Designing a nanobody against a Corynebacterium DUF4192 family protein

The starting design is a nanobody that rests its three binding loops, CDR1 to CDR3, against a largely helical patch of its target, a DUF4192 family protein from Corynebacterium. Every structure and every verdict on binding here is computed, with no experiment behind it.

Target sequence: MTTELAKGYEHYLDRIARGEVTTTKFDQPALEQLAEYVAHTECRDLFFDRTPNKLEGQAWETIASQADSAHVRANAWCLAAFHTTEHKTIPHYIAMAQRAVPDHSLANMMSRIYEIATPYGFAHALARGGRSARELFEGRGFVLGLPTVTS

Starting nanobody: QVQLQESGGGLVQAGGSLRLSCAASGQTSSIDVVGWFRQAPGKEREFVALIFLEFGVTYYADSVQGRFTISRDNAETTVYLQMNSLKPEDTAVYYCAAQLKGSTTKLLEFDYWGQGTQVTVSS

Computed backbone of the complex, before any changes:
């Protein structure tokens, strides 16, 4: 995936965040593409370089409930946890990720940050991690590509 | 078994900068989190900053947010604390600490500690 393609899917997430896409009318091919992106750590981490948004979190929750891959489900649950506007619900989303993949490293890290963070501090720390990941990849001149689905 | 050695402490004028280093030895591939703590005379030890080595997520105490930066080298055996805009109230013994992968559920309860390095900020 090129940088231009990544920006295109960020635009779709922006449309969701603005309420221009409803949960009953999510573009299913776009959700499937997001699921493929989130399967890869580099792409997953870039999705944290955003502002938490309830509607965007619902998209990740939808992906988490639909995906066949346990790894995709766990990553999507972590993004739902990041996007929730109800701080007390974060442990539920983390537990769903851990149920899908019991030693999921991102979910475990988020659970540990939750122990010490204020609501703002939790989201801010994760968003900074996403910003740092983006800067690292862009600093390398790295062109993000999706694995090609051959079957 | 992990051993930690701090360095880089010293005397600095208010508004100045220092960079502390925490060098790890032993089973360093097992380290999951490195944190910095400080203790001023007559006070309890307080959290300063931490870094998760896998994702690179950092978290800071409110009192140092925006002034201090925690980072690591490419080999992930040394963690740094860059301290800018230092104030007299930053005067303390600074400790680095490490948690191993799978050790405990509480983030601020560390099993391995360094000996400490003194930072003194003069007015």
């Amino acid at each position: 995936m090129t940088t231009e393609l990544a920006k295109g899917y960020e635009h779709y997430l922006d449309r969701i965040a603005r309420g221009e896409v409803t949960t009953t009318k999510f573009d299913q091919p776009a959700l499937e593409q997001l699921a493929e992106y989130v399967a890869h750590t580099e792409c997953r981490d870039l999705f944290f370089d955003r502002t938490p948004n309830k509607l965007e979190g619902q998209a990740w929750e939808t992906i988490a409930s639909q995906a066949d891959s346990a790894h995709v489900r766990a990553n999507a649950w972590c993004l739902a946890a990041f996007h929730t506007t109800e701080h007390k619900t974060i442990p539920h989303y983390i537990a769903m990720a851990q149920r899908a993949v019991p030693d999921h490293s991102l979910a475990n890290m988020m659970s540990r940050i939750y122990e010490i963070a204020t609501p703002y501090g939790f989201a801010h720390a994760l968003a900074r991690g996403g910003r740092s990941a983006r800067e690292l990849f862009e600093g390398r001149g790295f062109v993000l590509g999706l694995p090609t689905v051959t079957s | 078994q992990v051993q930690l050695q701090e360095s880089g402490g010293g005397l600095v004028q208010a508004g100045g900068s220092l960079r502390l280093s925490c060098a790890a030895s032993g089973q360093t591939s097992s380290i999951d989190v490195v944190g910095w703590f400080r203790q001023a005379p007559g006070k309890e030890r307080e959290f300063v900053a931490l870094i998760f080595l896998e994702f690179g997520v950092t978290y800071y105490a409110d009192s140092v947010q925006g002034r201090f930066t925690i980072s690591r080298d490419n080999a992930e055996t040394t963690v740094y604390l860059q301290m800018n805009s230092l104030k007299p109230e930053d005067t303390a013994v600074y400790y680095c600490a490490a948690q191993l992968k799978g050790s405990t559920t509480k983030l601020l309860e560390f099993d391995y500690w360094g000996q400490g390095t003194q930072v003194t900020v003069s007015s």

Numbering is sequential along each chain and follows no antibody scheme. In CDR2, Phe52, Phe55, Val57 and Tyr59 cover a mostly nonpolar surface around the target's Met109, Ile116 and Ala125, while Glu54 hydrogen-bonds to target Ser105. The target's Arg112 forms a salt bridge with Asp32 of CDR1 and a hydrogen bond with Gln99 of CDR3. Also in CDR3, Leu107 and Leu108 lean on target Ile116. All edits are to the binder, and each design is built on the current lead, initially this one.

What happens when Phe55 goes to His and Tyr59 to Thr? The design is less likely to bind, by the model, and is dropped. In the current lead, Phe55 covers target Leu106 and Met109, and Tyr59 covers target Ile116 and Ala117. The variant has no reliable placement, perhaps because two smaller, more polar side chains bury less of this surface.

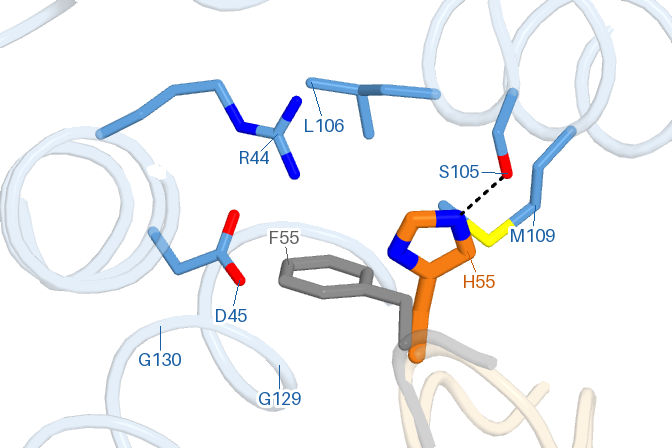
Phe55 to His near target Asp45, Leu106 and Met109, with the old side chain gray, the new one orange and target residues blue. Each close-up shows one of several predicted models, with close polar atoms joined by dashes; only those that persist from model to model count as bonds in the text.

How does Asp32 to Tyr fare? The modelled interface improves, and this becomes the current lead. The salt bridge to target Arg112 gives way to a ring that lies against both Arg112 and Met109, with hydrogen bonds to the target backbone at Ser105 and Met109. Packing and hydrogen bonding together seem worth more here than the charge pair.

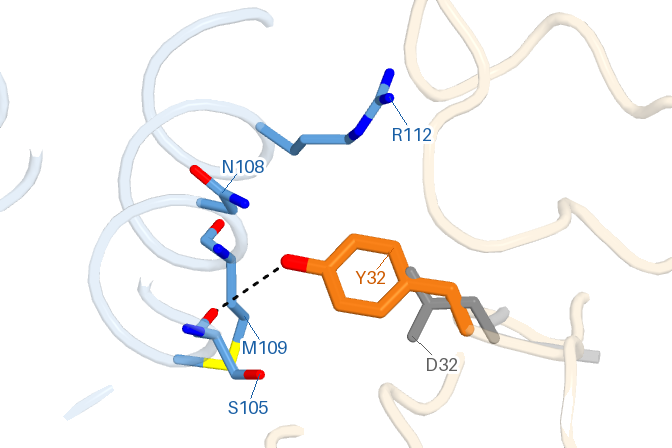
Asp32 to Tyr beside target Ser105, Met109 and Arg112.

What about Phe52 to Tyr with Gln99 to Glu? The pair comes out far behind in the prediction and is discarded. Phe52 sits against target Met109, Arg112 and Ile113, where a hydroxyl could be costly to bury. Glutamate might seem a natural partner for that arginine, to which Gln99 hydrogen-bonds, but the model finds no dependable pose, and either edit could be responsible.

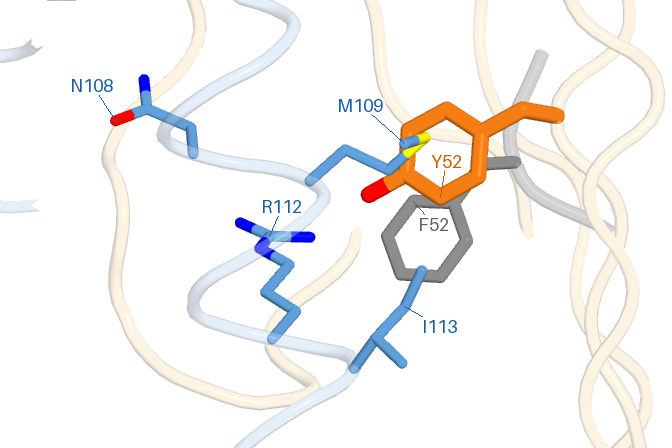
Phe52 to Tyr among target Met109, Arg112 and Ile113.

What follows from Phe55 to Met and Val57 to Tyr? By the model, the design is far more likely to bind, and both edits enter the current lead. Val57 touches only target Met109 and Ala125, whereas Tyr57 spans Met109, Leu126, Gly129 and Asp45 and hydrogen-bonds to that aspartate. Met55 gives up the phenylalanine's contacts with target Asp45, Phe48, Gly129 and Gly130 and lies along Ser105, Leu106 and Met109.

The flexible methionine may make room for the tyrosine, though this comparison cannot divide the credit. Elsewhere, binder Thr58 and Tyr60 gain contact with target Arg128, while Tyr32 loses its hydrogen bond to target Ser105.

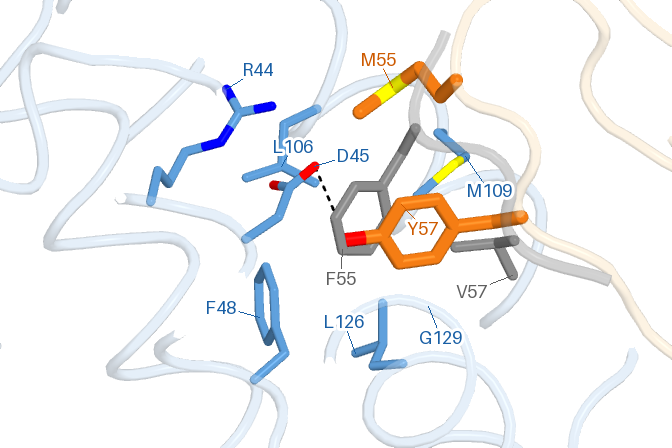
Phe55 to Met and Val57 to Tyr near target Asp45, Leu106, Met109 and Leu126.

Where do Met55 to Tyr and Tyr57 to Val leave the design? The modelled interface deteriorates sharply, so neither edit stays. There is no trustworthy pose to inspect, but valine cannot supply Tyr57's hydrogen bond to target Asp45, and a tyrosine two positions earlier is apparently no substitute.

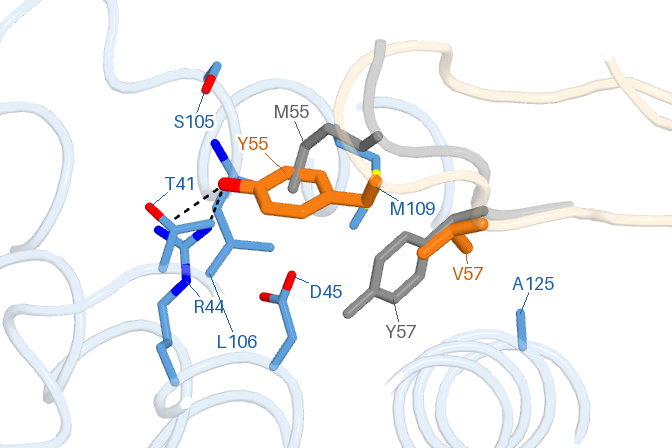
Met55 to Tyr and Tyr57 to Val near target Asp45, Met109 and Ala125.

How do Leu50 to Pro and Tyr57 to Trp compare with the current lead? They fall far behind in the prediction and are set aside. Leu50 only grazes target Ile116, but proline could distort the strand leading into CDR2. Tryptophan is bulkier than Tyr57 and lacks its hydroxyl. Both explanations are tentative, since the variant cannot be placed with confidence.

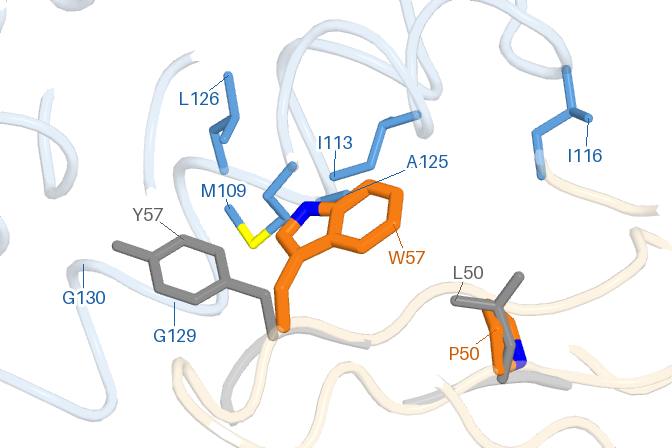
Tyr57 to Trp and Leu50 to Pro, laid onto the earlier design's pose, near target Met109, Ile116 and Leu126.

What is the effect of Tyr59 to Pro with Leu107 to Tyr? Binding becomes much less likely, by the model, and the current lead stands. Tyr59 covers target Ile116, Ala117 and Gly121, whereas proline makes no lasting contact. The nanobody adopts a different pose, with Tyr107 against target His40 and Cys43 in place of the leucine's partners Arg112, Glu115 and Ile116. Disturbing two contacts with Ile116 at once may undo the original arrangement.

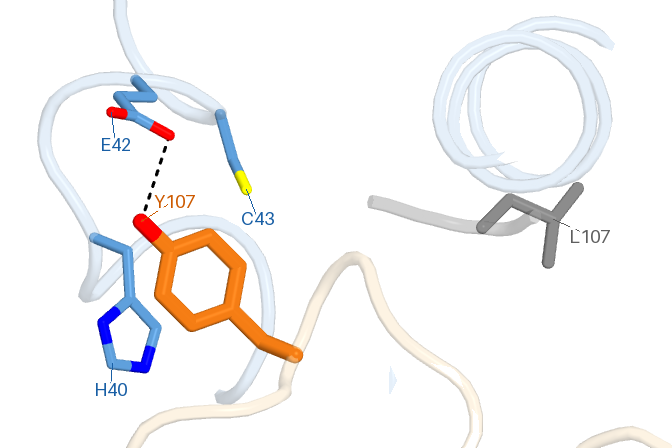
Leu107 to Tyr near target His40, Glu42 and Cys43, with the old binder laid onto the new pose.

What does Tyr32 to Trp do? It comes out behind in the prediction, so tyrosine stays. In the current lead, Tyr32 merely brushes target Asn108, Met109 and Arg112, and tryptophan presses more fully on all three. However, hydrogen bonds from Gln99 to target Arg112 and from the Leu107 backbone to target Glu115 disappear. The larger ring seems to gain local packing at the expense of CDR3.

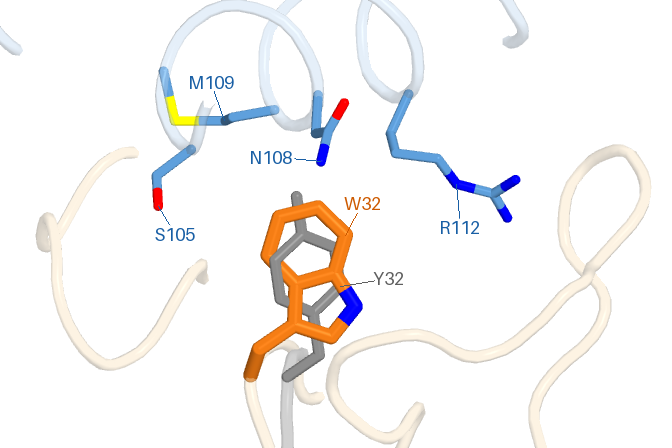
Tyr32 to Trp beside target Asn108, Met109 and Arg112.

And Tyr32 to His together with Leu107 to Gly? The modelled interface deteriorates, and both edits are dropped. His32 has no persistent contact with the target. Gly107 makes backbone hydrogen bonds to target Arg112 and Glu115, but has no side chain to replace the leucine's packing against Arg112 and Ile116, a plausible part of the loss.

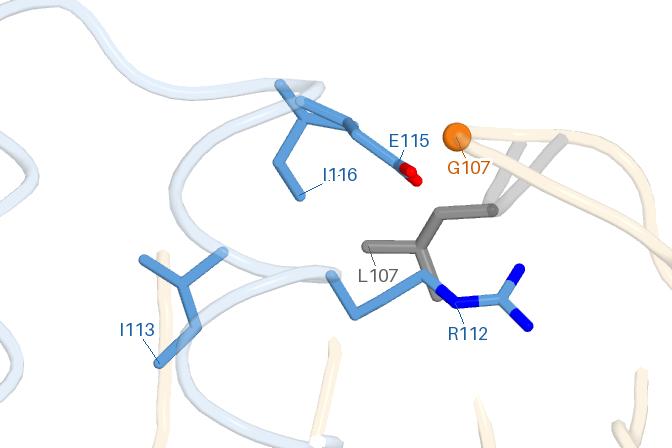
Leu107 to Gly beside target Arg112, Glu115 and Ile116.

How does the design respond to Tyr32 to Gln and Leu107 to Asn? The model rates it far less likely to bind, and it is not kept. No convincing pose emerges. Asparagine is close to leucine in size, but would put a polar amide against target Ile116, while glutamine removes the ring near target Met109. Either could contribute.

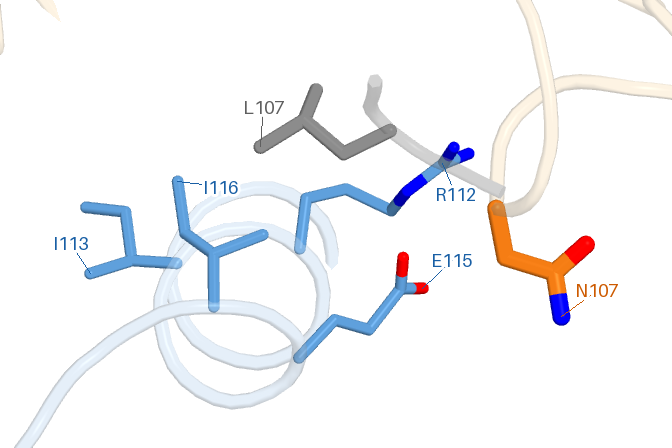
Leu107 to Asn, laid onto the earlier design's pose, near target Arg112, Glu115 and Ile116.

What comes of Met55 to Tyr with Leu107 to Arg? This design lands far behind in the prediction, leaving the current lead in place. Its pose is uncertain, so the reasons are conjecture. Arginine could pair with target Glu115, but would also bring positive charge beside Arg112, and a rigid tyrosine at binder position 55 may crowd Tyr57.

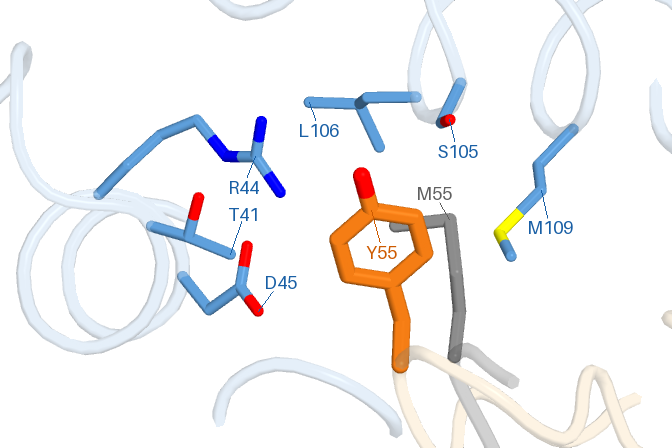
Met55 to Tyr near target Asp45, Ser105, Leu106 and Met109.

How does Leu108 to Ile turn out? It is less likely to bind, by the model, and leucine is retained. Leu108 rests on target Ile116, which isoleucine hardly reaches. Branching closer to the backbone seems to fit less well, even though binder Ser103 gains a backbone hydrogen bond to target Arg112.

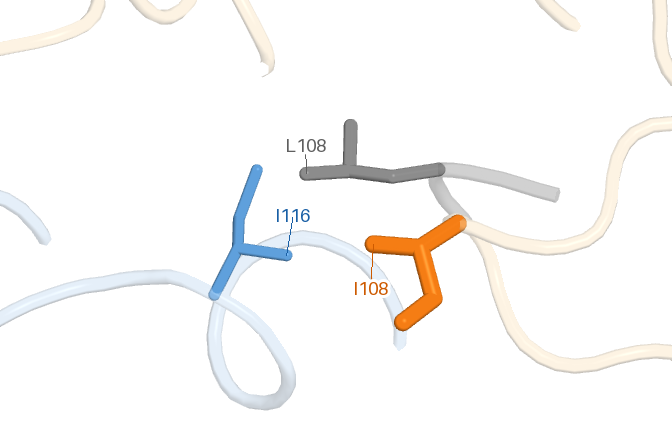
Leu108 to Ile beside target Ile116.

What if Phe52 goes to Leu and Tyr57 to Val? The modelled interface deteriorates greatly, and the edits are discarded. The two rings normally flank target Met109, with Phe52 extending to target Ile113 and Tyr57 to target Leu126 and Asp45. Shrinking both probably leaves this surface poorly covered, although no reliable pose is available to confirm it.

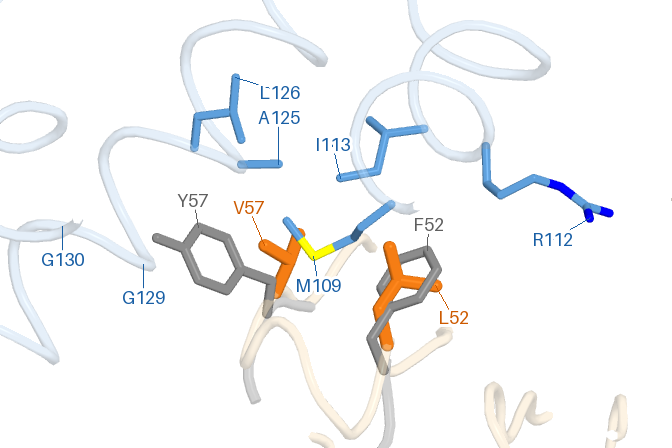
Tyr57 to Val and Phe52 to Leu, laid onto the earlier design's pose, near target Met109, Ile113 and Leu126.

What does Tyr57 to Thr do on its own? It comes out far behind in the prediction, so Tyr57 remains. Threonine reaches only target Met109 and Ala125, as the original valine does, and the hydrogen bond to target Asp45 is gone. Met55 also slips off target Leu106 and Met109, and Tyr60 off target Arg128. Tyr32 regains contacts with target Ser105 and Met109, without making up the difference. This single edit suggests that Tyr57 helps seat the surrounding loop.

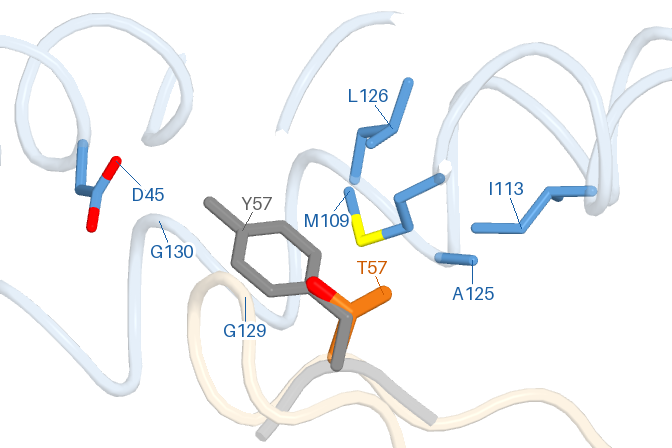
Tyr57 to Thr near target Asp45, Met109 and Ala125.

And Tyr57 to Asp? By the model, binding is much less likely, and the edit is dropped. The variant has no well-defined placement. A short, charged side chain would forfeit the ring's packing on target Met109 and Leu126, and might repel target Asp45.

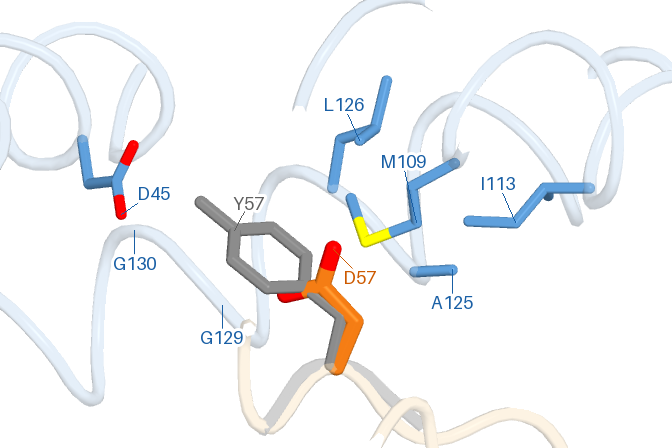
Tyr57 to Asp, laid onto the earlier design's pose, near target Asp45, Met109 and Leu126.

What results from Leu107 to Met with Asp111 to Glu? The modelled interface improves, and the design becomes the current lead. Met107 preserves the leucine's packing on target Arg112 and Ile116 and its backbone hydrogen bond to Glu115, and now lies against Glu115 as well. Binder position 111 makes no stable target contact with either side chain. Methionine's longer reach is therefore the likelier explanation, though the edits are not tested separately.

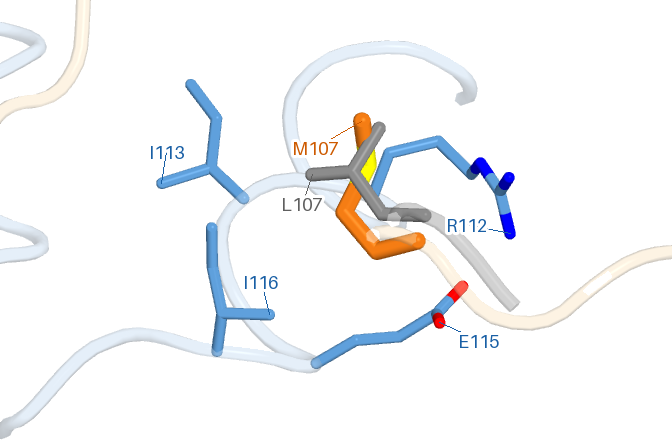
Leu107 to Met beside target Arg112, Glu115 and Ile116.

This design is the best overall and comes out far ahead of the start in the prediction, with a confidently modelled interface. It carries Asp32 to Tyr, Phe55 to Met, Val57 to Tyr, Leu107 to Met and Asp111 to Glu.

Final nanobody: QVQLQESGGGLVQAGGSLRLSCAASGQTSSIYVVGWFRQAPGKEREFVALIFLEMGYTYYADSVQGRFTISRDNAETTVYLQMNSLKPEDTAVYYCAAQLKGSTTKMLEFEYWGQGTQVTVSS

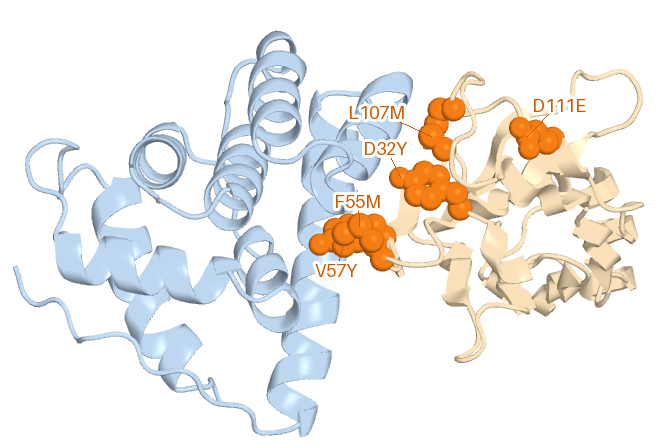
The whole final complex, with the target pale blue, the binder pale orange and side chains that differ from the start as orange spheres.

Against this target, the predictions favor a binder that covers the nonpolar surface around target Met109, Ile113 and Ile116 and hydrogen-bonds to the charged residues bordering it. The clearest preference is for tyrosine at binder position 57, which packs broadly and reaches target Asp45. Around it, the favored design has flexible Met55 and aromatic Phe52 and Tyr59, although these positions are tested only in paired edits. Binder Thr58 and Tyr60 engage target Arg128, while Gln99 and the backbone of binder Thr105 hold target Arg112.

Beside target Ile116, the model favors nonpolar side chains with enough reach: methionine or leucine at binder position 107, and leucine over isoleucine at 108. At binder position 32 it prefers tyrosine to aspartate or tryptophan, even though that ring ends up contributing little direct contact. The predictions argue against small or acidic residues at 57 and, less certainly because the edits come in pairs, against tyrosine at 55, proline at 50 or 59, and glycine, tyrosine or strongly polar residues at 107.